Student: The target is a DUF4949 domain-containing protein from unclassified Gammaproteobacteria: MKLLKLFSLTTSLLLLSHVAFAVQPAPKECPRLSKIKQAGFSHAFPSEGYYFIYQIDDFDTPQTWTFGMTLQAESSAEAKLLATNILNNLNTSPTPSQVIPGFWLCTYMEEDDKGIGATAMTIADDDGSYVGPLQVMQLMKK

The starting design is an 84-residue minibinder: MKLEEVKKFLKDFSKEVKEELKDKNLTKIELYREFLIKLIEEAEKKGIFKYIDELTEDEKKEIFILILKYMFEVQRELMREKKQ

A model of the two together, with the target as the first chain:
Amino acid sequence: MKLLKLFSLTTSLLLLSHVAFAVQPAPKECPRLSKIKQAGFSHAFPSEGYYFIYQIDDFDTPQTWTFGMTLQAESSAEAKLLATNILNNLNTSPTPSQVIPGFWLCTYMEEDDKGIGATAMTIADDDGSYVGPLQVMQLMKK
Amino acid sequence: MKLEEVKKFLKDFSKEVKEELKDKNLTKIELYREFLIKLIEEAEKKGIFKYIDELTEDEKKEIFILILKYMFEVQRELMREKKQ
């Protein structure tokens, strides 16, 4: 009895460690704007007179994406409000572009005269290797 | 301390790569590609990957966001100069 429970627990722990690693396939589609709008923005990062406003979410895709916008604002609260307004007026449907092996980009809005643009980024590998969204430099060492 | 070394590297790198790329007539995608390729080359040369390997997951997320921030800053500045 106790040996079988210990063996079962050990096997379960090994399976859990394998499941803990994310496997991200290469994207075939960009996140839908409707799903991005539903997620909204959780972060505003100041950047030399601009804000980088972003959200990290799956947006109902097999990948974890960082969706972000840049714009000028006087505060993070103002930046999020402005970014949300612009996002709500977008209706583009881009396709994924591979910038370098494993780094994927979706362009929802090209940068305009005010420096405003909207993109989604993910790190994904075609062969099903583990690809974390923050390991861009290690993936590209190959 | 490792985080601050990586942040310093990114700041110095973005400044130098901006100078290196300013005279090239690159599209937005080409500029991102050059930025990322040169980032990897300089990070390898300066042993930065060793510092990154020792970061926590939260610190790695911060570095990834900072890379995106600098990439967009460089692209924005070079495109504005080109339009002027």
């Amino acid at each position: 009895m106790k040996l079988l429970k210990l063996f079962s627990l050990t096997t379960s722990l090994l399976l859990l460690s394998h499941v803990a690693f994310a496997v991200q396939p290469a994207p075939k589609e960009c996140p839908r704007l409707s799903k991005i709008k539903q997620a909204g923005f959780s972060h505003a990062f100041p950047s030399e007179g601009y804000y980088f406003i972003y959200q990290i979410d799956d947006f109902d895709t097999p990948q974890t994406w960082t969706f972000g916008m840049t714009l000028q604002a006087e505060s993070s609260a103002e930046a999020k409000l402005l970014a949300t307004n612009i996002l709500n007026n977008l209706n583009t449907s881009p396709t994924p572009s591979q910038v370098i092996p494993g780094f994927w980009l979706c362009t929802y809005m090209e940068e305009d005269d005010k420096g405003i643009g909207a993109t989604a980024m993910t790190i994904a590998d075609d062969d099903g290797s583990y690809v974390g969204p923050l390991q861009v430099m290690q993936l590209m060492k190959k | 301390m490792k985080l601050e070394e990586v942040k310093k590297f990114l700041k110095d790198f973005s400044k130098e790569v901006k100078e290196e790329l300013k005279d090239k007539n690159l599209t937005k995608i080409e500029l991102y590609r050059e930025f990322l390729i040169k980032l990897i080359e300089e990070a390898e040369k300066k042993g930065i990957f060793k510092y990154i390997d020792e970061l926590t997951e939260d610190e790695k997320k911060e570095i990834f966001i900072l890379i995106l921030k600098y990439m967009f800053e460089v692209q924005r500045e070079l495109m504005r100069e080109k339009k002027q």

How does it sit?

Tutor: Binder helix 4 lies across the target's strands, with I65, L68 and F72 on a largely aromatic patch formed by target F45, F52, Y54 and M121. From helix 2, Y32 and L36 cover target L105, I100 and F103. Every structure and shift in binding here is computed, not measured.

Student: What does F64T+L66M do?

Tutor: The design ranks lower than the start, which remains the parent, the design that changes are built on. In helix 4, F64 originally nestles against target F103, I123 and P133, and L66 against target F45. No reliable pose emerges afterwards, so the new contacts are unknown.

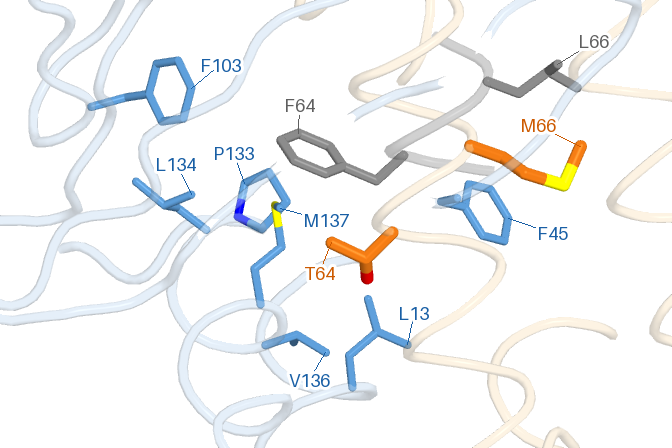
F64T+L66M near target F45, F103 and P133, with old side chains gray, new ones orange and target residues blue. Throughout, dashed lines are the polar contacts of just the one model drawn; a bond that most other predictions lack is treated as absent in the text.

Student: And K60F+Q75K?

Tutor: Computed binding goes down. K75 forms a salt bridge with target E111, but F60 loses the lysine's contact with target L134. The pose shifts, and binder I65 and L68 lose some aromatic packing, which may outweigh the bridge.

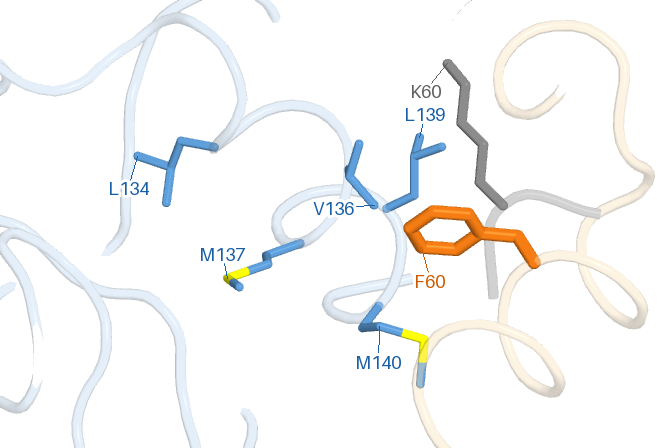
K60F beside target L134, V136 and M137.

Student: What about F49L+F72H?

Tutor: The pair is expected to hurt. In helix 3, L49 gives up the phenylalanine's contacts with target M137 and K141. H72 hydrogen-bonds to target T119 but leaves target F52, so a polar ring may suit this greasy patch less.

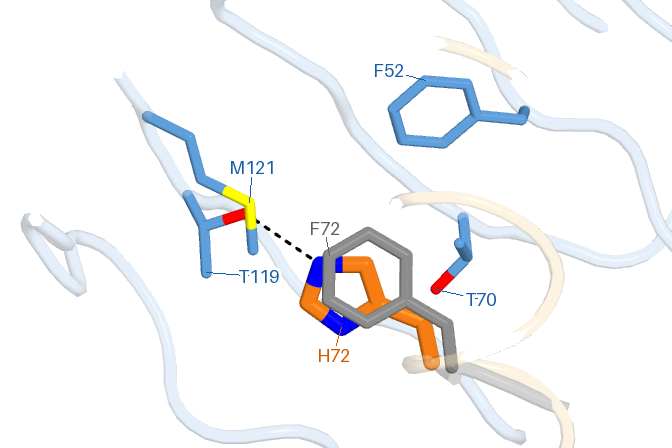
F72H among target F52, T119 and M121.

Student: How does K50E+E73R fare?

Tutor: The modelled interface improves, and this becomes the parent. Binder E73 puts a negative charge beside target E48. Arginine turns that repulsion into a salt bridge, keeps the hydrogen bond to target S47 and lies against target Y50. That probably explains the gain, since binder position 50 makes no steady contact either way, though neither change is tested alone.

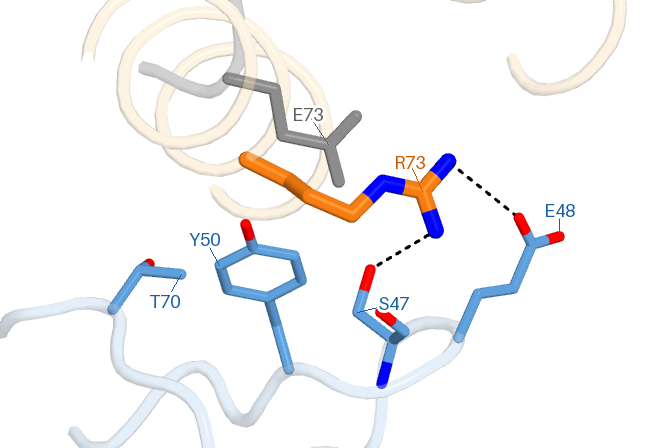
E73R with target S47, E48 and Y50.

Student: What happens with E57D+I65L?

Tutor: This design ranks lower. D57 picks up target V19, but L65 keeps only Y54 of the target's F45, F52 and Y54 cluster. Isoleucine's branching near the backbone may fit those rings better than leucine's shape does.

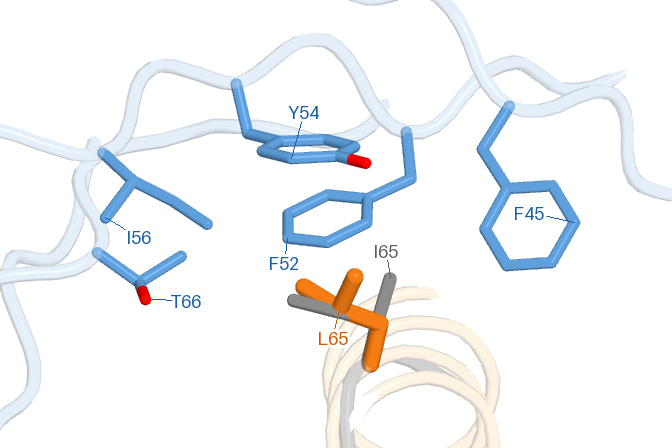
I65L near target F45, F52 and Y54, with the old binder laid onto the new pose.

Student: And I65Q+K69R?

Tutor: Computed binding drops sharply. Polar Q65 only grazes the aromatic cluster, R69 lacks the lysine's contact with target S47, and binder L66 leaves target F45. Lost hydrophobic packing is a likely cause.

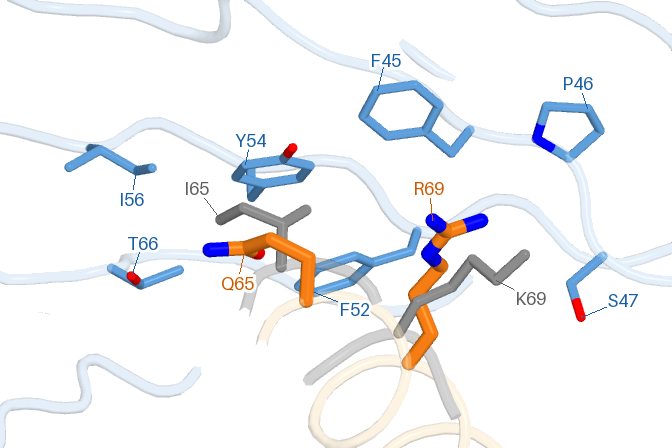
I65Q+K69R against target F45, S47, F52 and Y54.

Student: What of R33M+L36F, in helix 2?

Tutor: It is predicted to be very damaging, and no dependable pose remains. Methionine cannot reproduce R33's hydrogen bond to the backbone of target V99, and phenylalanine might crowd L36's site against target I100 and F103.

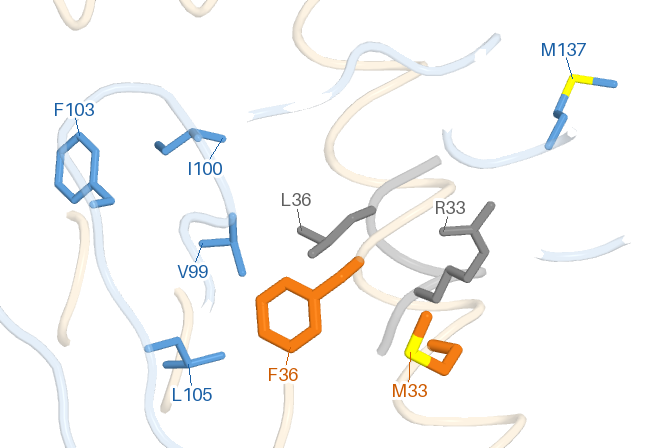
R33M+L36F near target V99, I100 and F103.

Student: How about I67V+R80K?

Tutor: The modelled interface deteriorates. The smaller V67 no longer reaches target M137, and K80 loses the arginine's hydrogen bond to target Q72. Both changes preserve chemical class, so reach may be what is missing.

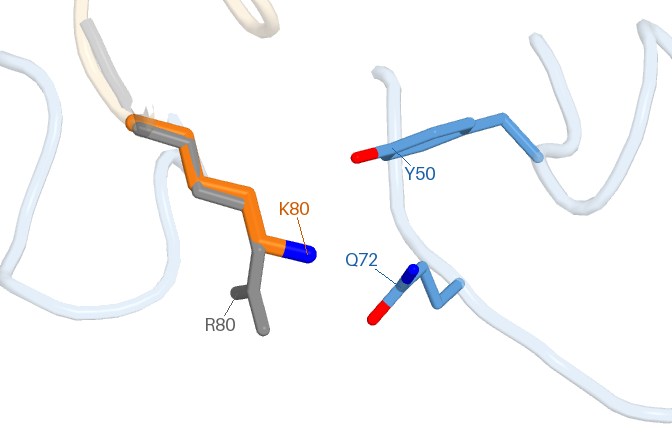
R80K near target Y50 and Q72, with the old binder laid onto the new pose.

Student: And R33E+F72Q?

Tutor: The design ranks far lower and cannot be placed with confidence. Glutamate cannot donate R33's hydrogen bond to target V99, while glutamine removes the ring resting on target F52, T119 and M121. Either loss could be responsible.

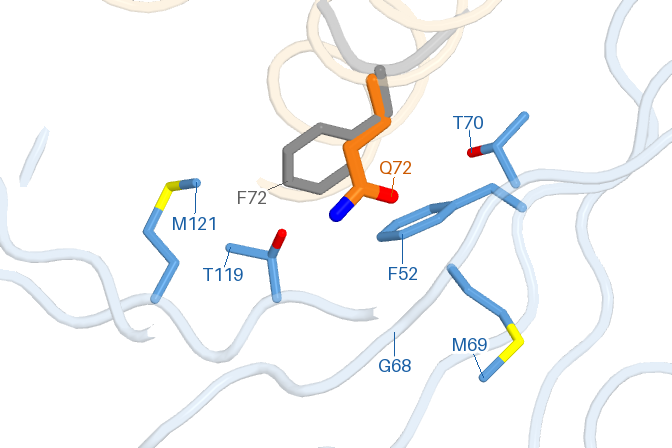
F72Q near target F52, T119 and M121, with the variant laid onto the parent's pose.

Student: What does I65M+R73M give?

Tutor: Computed binding goes down steeply. M65 holds target F52 and Y54 but misses F45. Neutral M73 still touches target Y50, yet forfeits the bonds to target E48 and S47, suggesting that length alone cannot replace arginine.

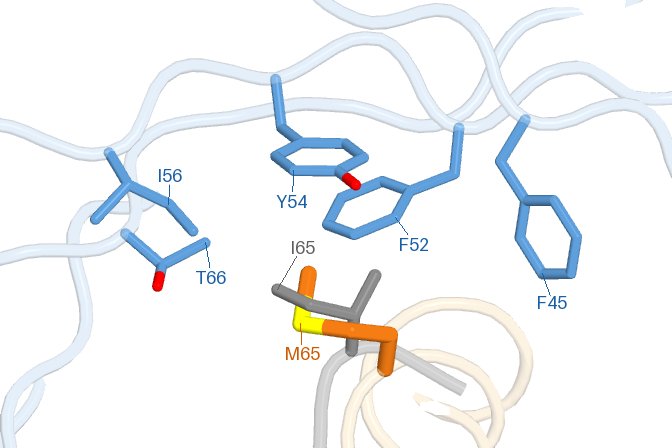
I65M among target F45, F52 and Y54.

Student: And Y32L+R73S?

Tutor: Together they are expected to hurt. L32 only brushes target L105, where tyrosine packs. Serine is short and uncharged, so S73 scarcely reaches target S47 and E48, and the salt bridge disappears.

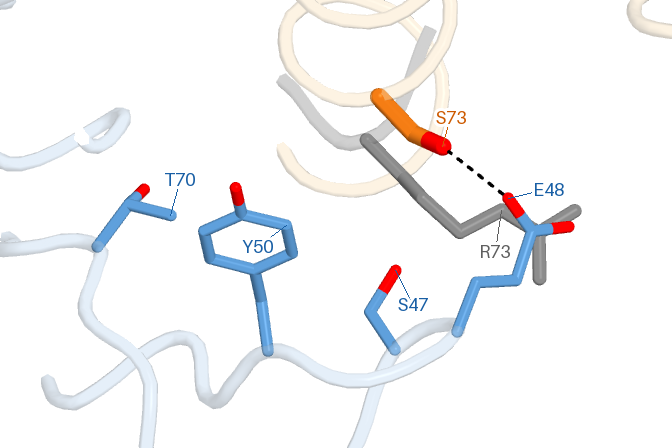
R73S beside target S47, E48 and Y50.

Student: What about Y32M+K60W?

Tutor: The modelled interface deteriorates badly. M32 retains target L105, but W60 loses target L134. As the pose moves, binder K69 slips off target F52 and R73 packs less against target S47 and Y50, so some damage may be indirect.

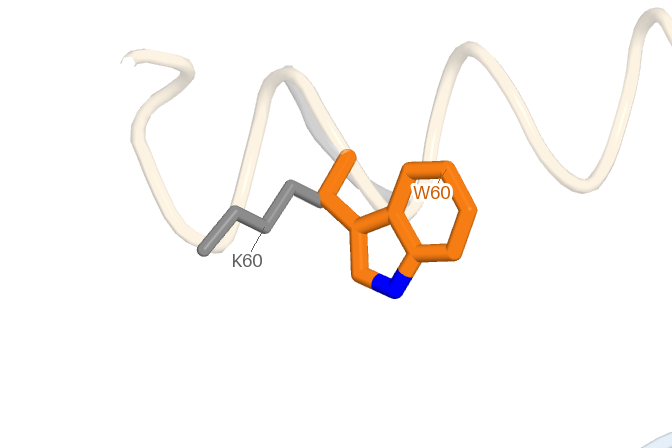
K60W, with the old binder laid onto the new pose and no target residue close enough to draw.

Student: How does I37F+K60V do?

Tutor: It ranks far below the parent. F37 keeps target I100 and adds Y130, whereas V60 loses target L134 and binder R73 again sheds packing. An extra aromatic contact apparently does not cover those losses.

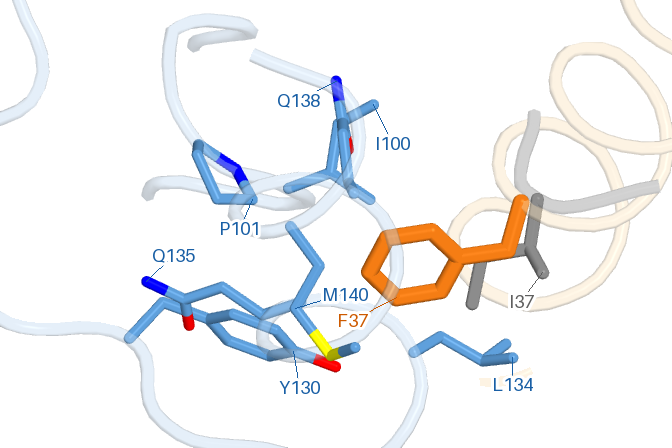
I37F near target I100, Y130 and L134.

Student: And F64R+M79Q?

Tutor: This pair is predicted to be advantageous and joins K50E+E73R in the parent. Q79 hydrogen-bonds to the backbone of target G115, where methionine has no steady contact. R64, however, abandons the phenylalanine's packing on target F103, I123 and P133, merely skimming I123. The new bond or the shifted pose may compensate, but the contacts do not fully explain the gain.

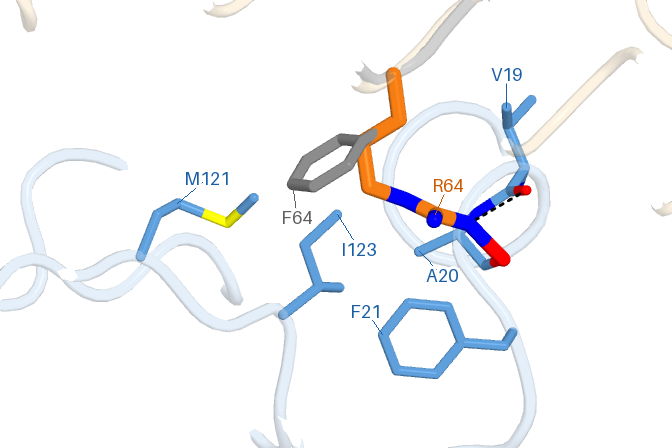
F64R near target V19, M121 and I123, with the old binder laid onto the new pose.

Student: What comes of F49V+R73W?

Tutor: Computed binding falls. V49 loses the parent's contact with target S12. W73 lies against target Y50 and hydrogen-bonds to the backbone of target E48, but cannot pair with its charge, which again points to the salt bridge.

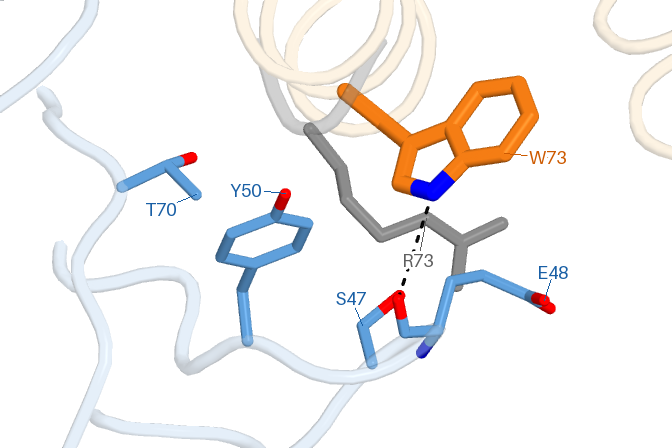
R73W with target S47, E48 and Y50.

Student: And E44K+R76Y?

Tutor: That is predicted to be damaging. K44 comes only lightly against target M140. Y76 preserves packing on target Y50, T70 and I116, but lacks the arginine's hydrogen bond to the T70 backbone, a plausible cost.

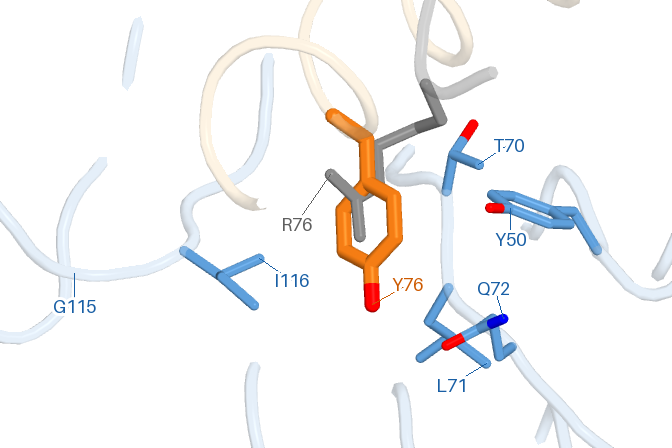
R76Y among target Y50, T70, L71 and I116.

Student: What about K11H+D53V?

Tutor: The design ranks much lower, with no trustworthy pose. In the parent, K11 in helix 1 hardly meets target E48, and D53 in helix 3 has no stable partner on the target. The contacts leave this result unexplained.

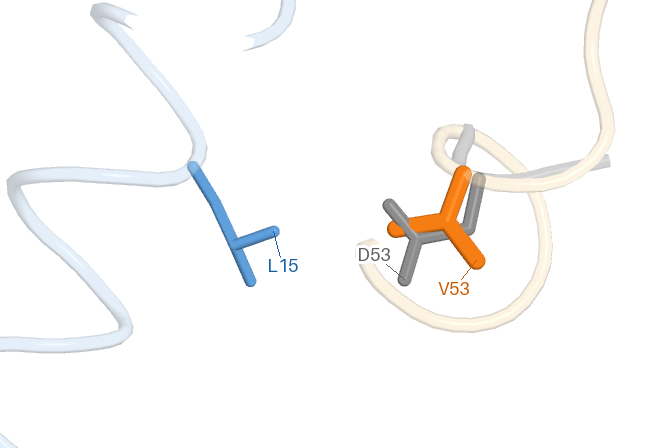
D53V near target L15, with the variant laid onto the parent's pose.

Student: And I29F+R76Y?

Tutor: It is expected to hurt considerably. In helix 2, F29 turns a glancing contact into packing on target Q98 and V99. Y76 again lacks the bond to target T70, and in the shifted pose binder Q79 loses its bond to target G115. The added packing seems a poor trade.

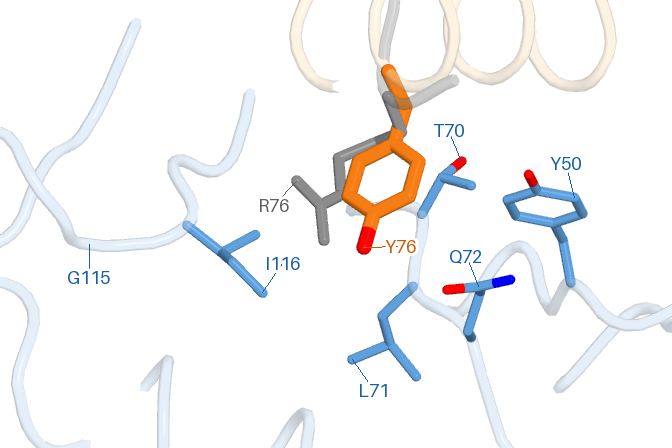
R76Y beside target Y50, T70, Q72 and G115.

Student: Which design is best overall?

Tutor: The one carrying K50E+F64R+E73R+M79Q, which ranks far higher than the start and has a confidently predicted interface: MKLEEVKKFLKDFSKEVKEELKDKNLTKIELYREFLIKLIEEAEKKGIFEYIDELTEDEKKEIRILILKYMFRVQRELQREKKQ

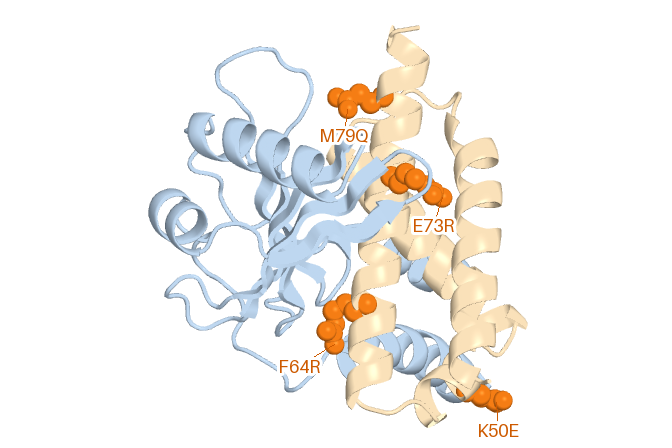
The final complex, with the target pale blue, the binder pale orange and side chains that differ from the start as orange spheres.

Student: What does this target want from a binder?

Tutor: Since changes come in pairs, individual roles are inferred. The predictions favor a hydrophobic center on helix 4, with I65, L66, L68 and F72, flanked by K69, covering the patch around target F45, F52 and Y54. Isoleucine appears to fit position 65 best, and a nonpolar ring position 72.

Further along, they favor long hydrogen-bond donors: R73 for target S47 and E48, R76 for the backbone of target T70, Q79 for that of target G115, and R80 for target Q72. Helix 2 adds hydrophobic packing through Y32 and L36, and a bond from R33 to target V99. Binder position 64 need not stay aromatic, at least alongside Q79.

They disfavor an acidic or neutral residue facing target E48, polar replacements at binder 65 and 72, and trading hydrogen bonds for bulk. Designs with hydrophobic replacements for binder K60 also rank lower, although that lysine is not among the final contacts.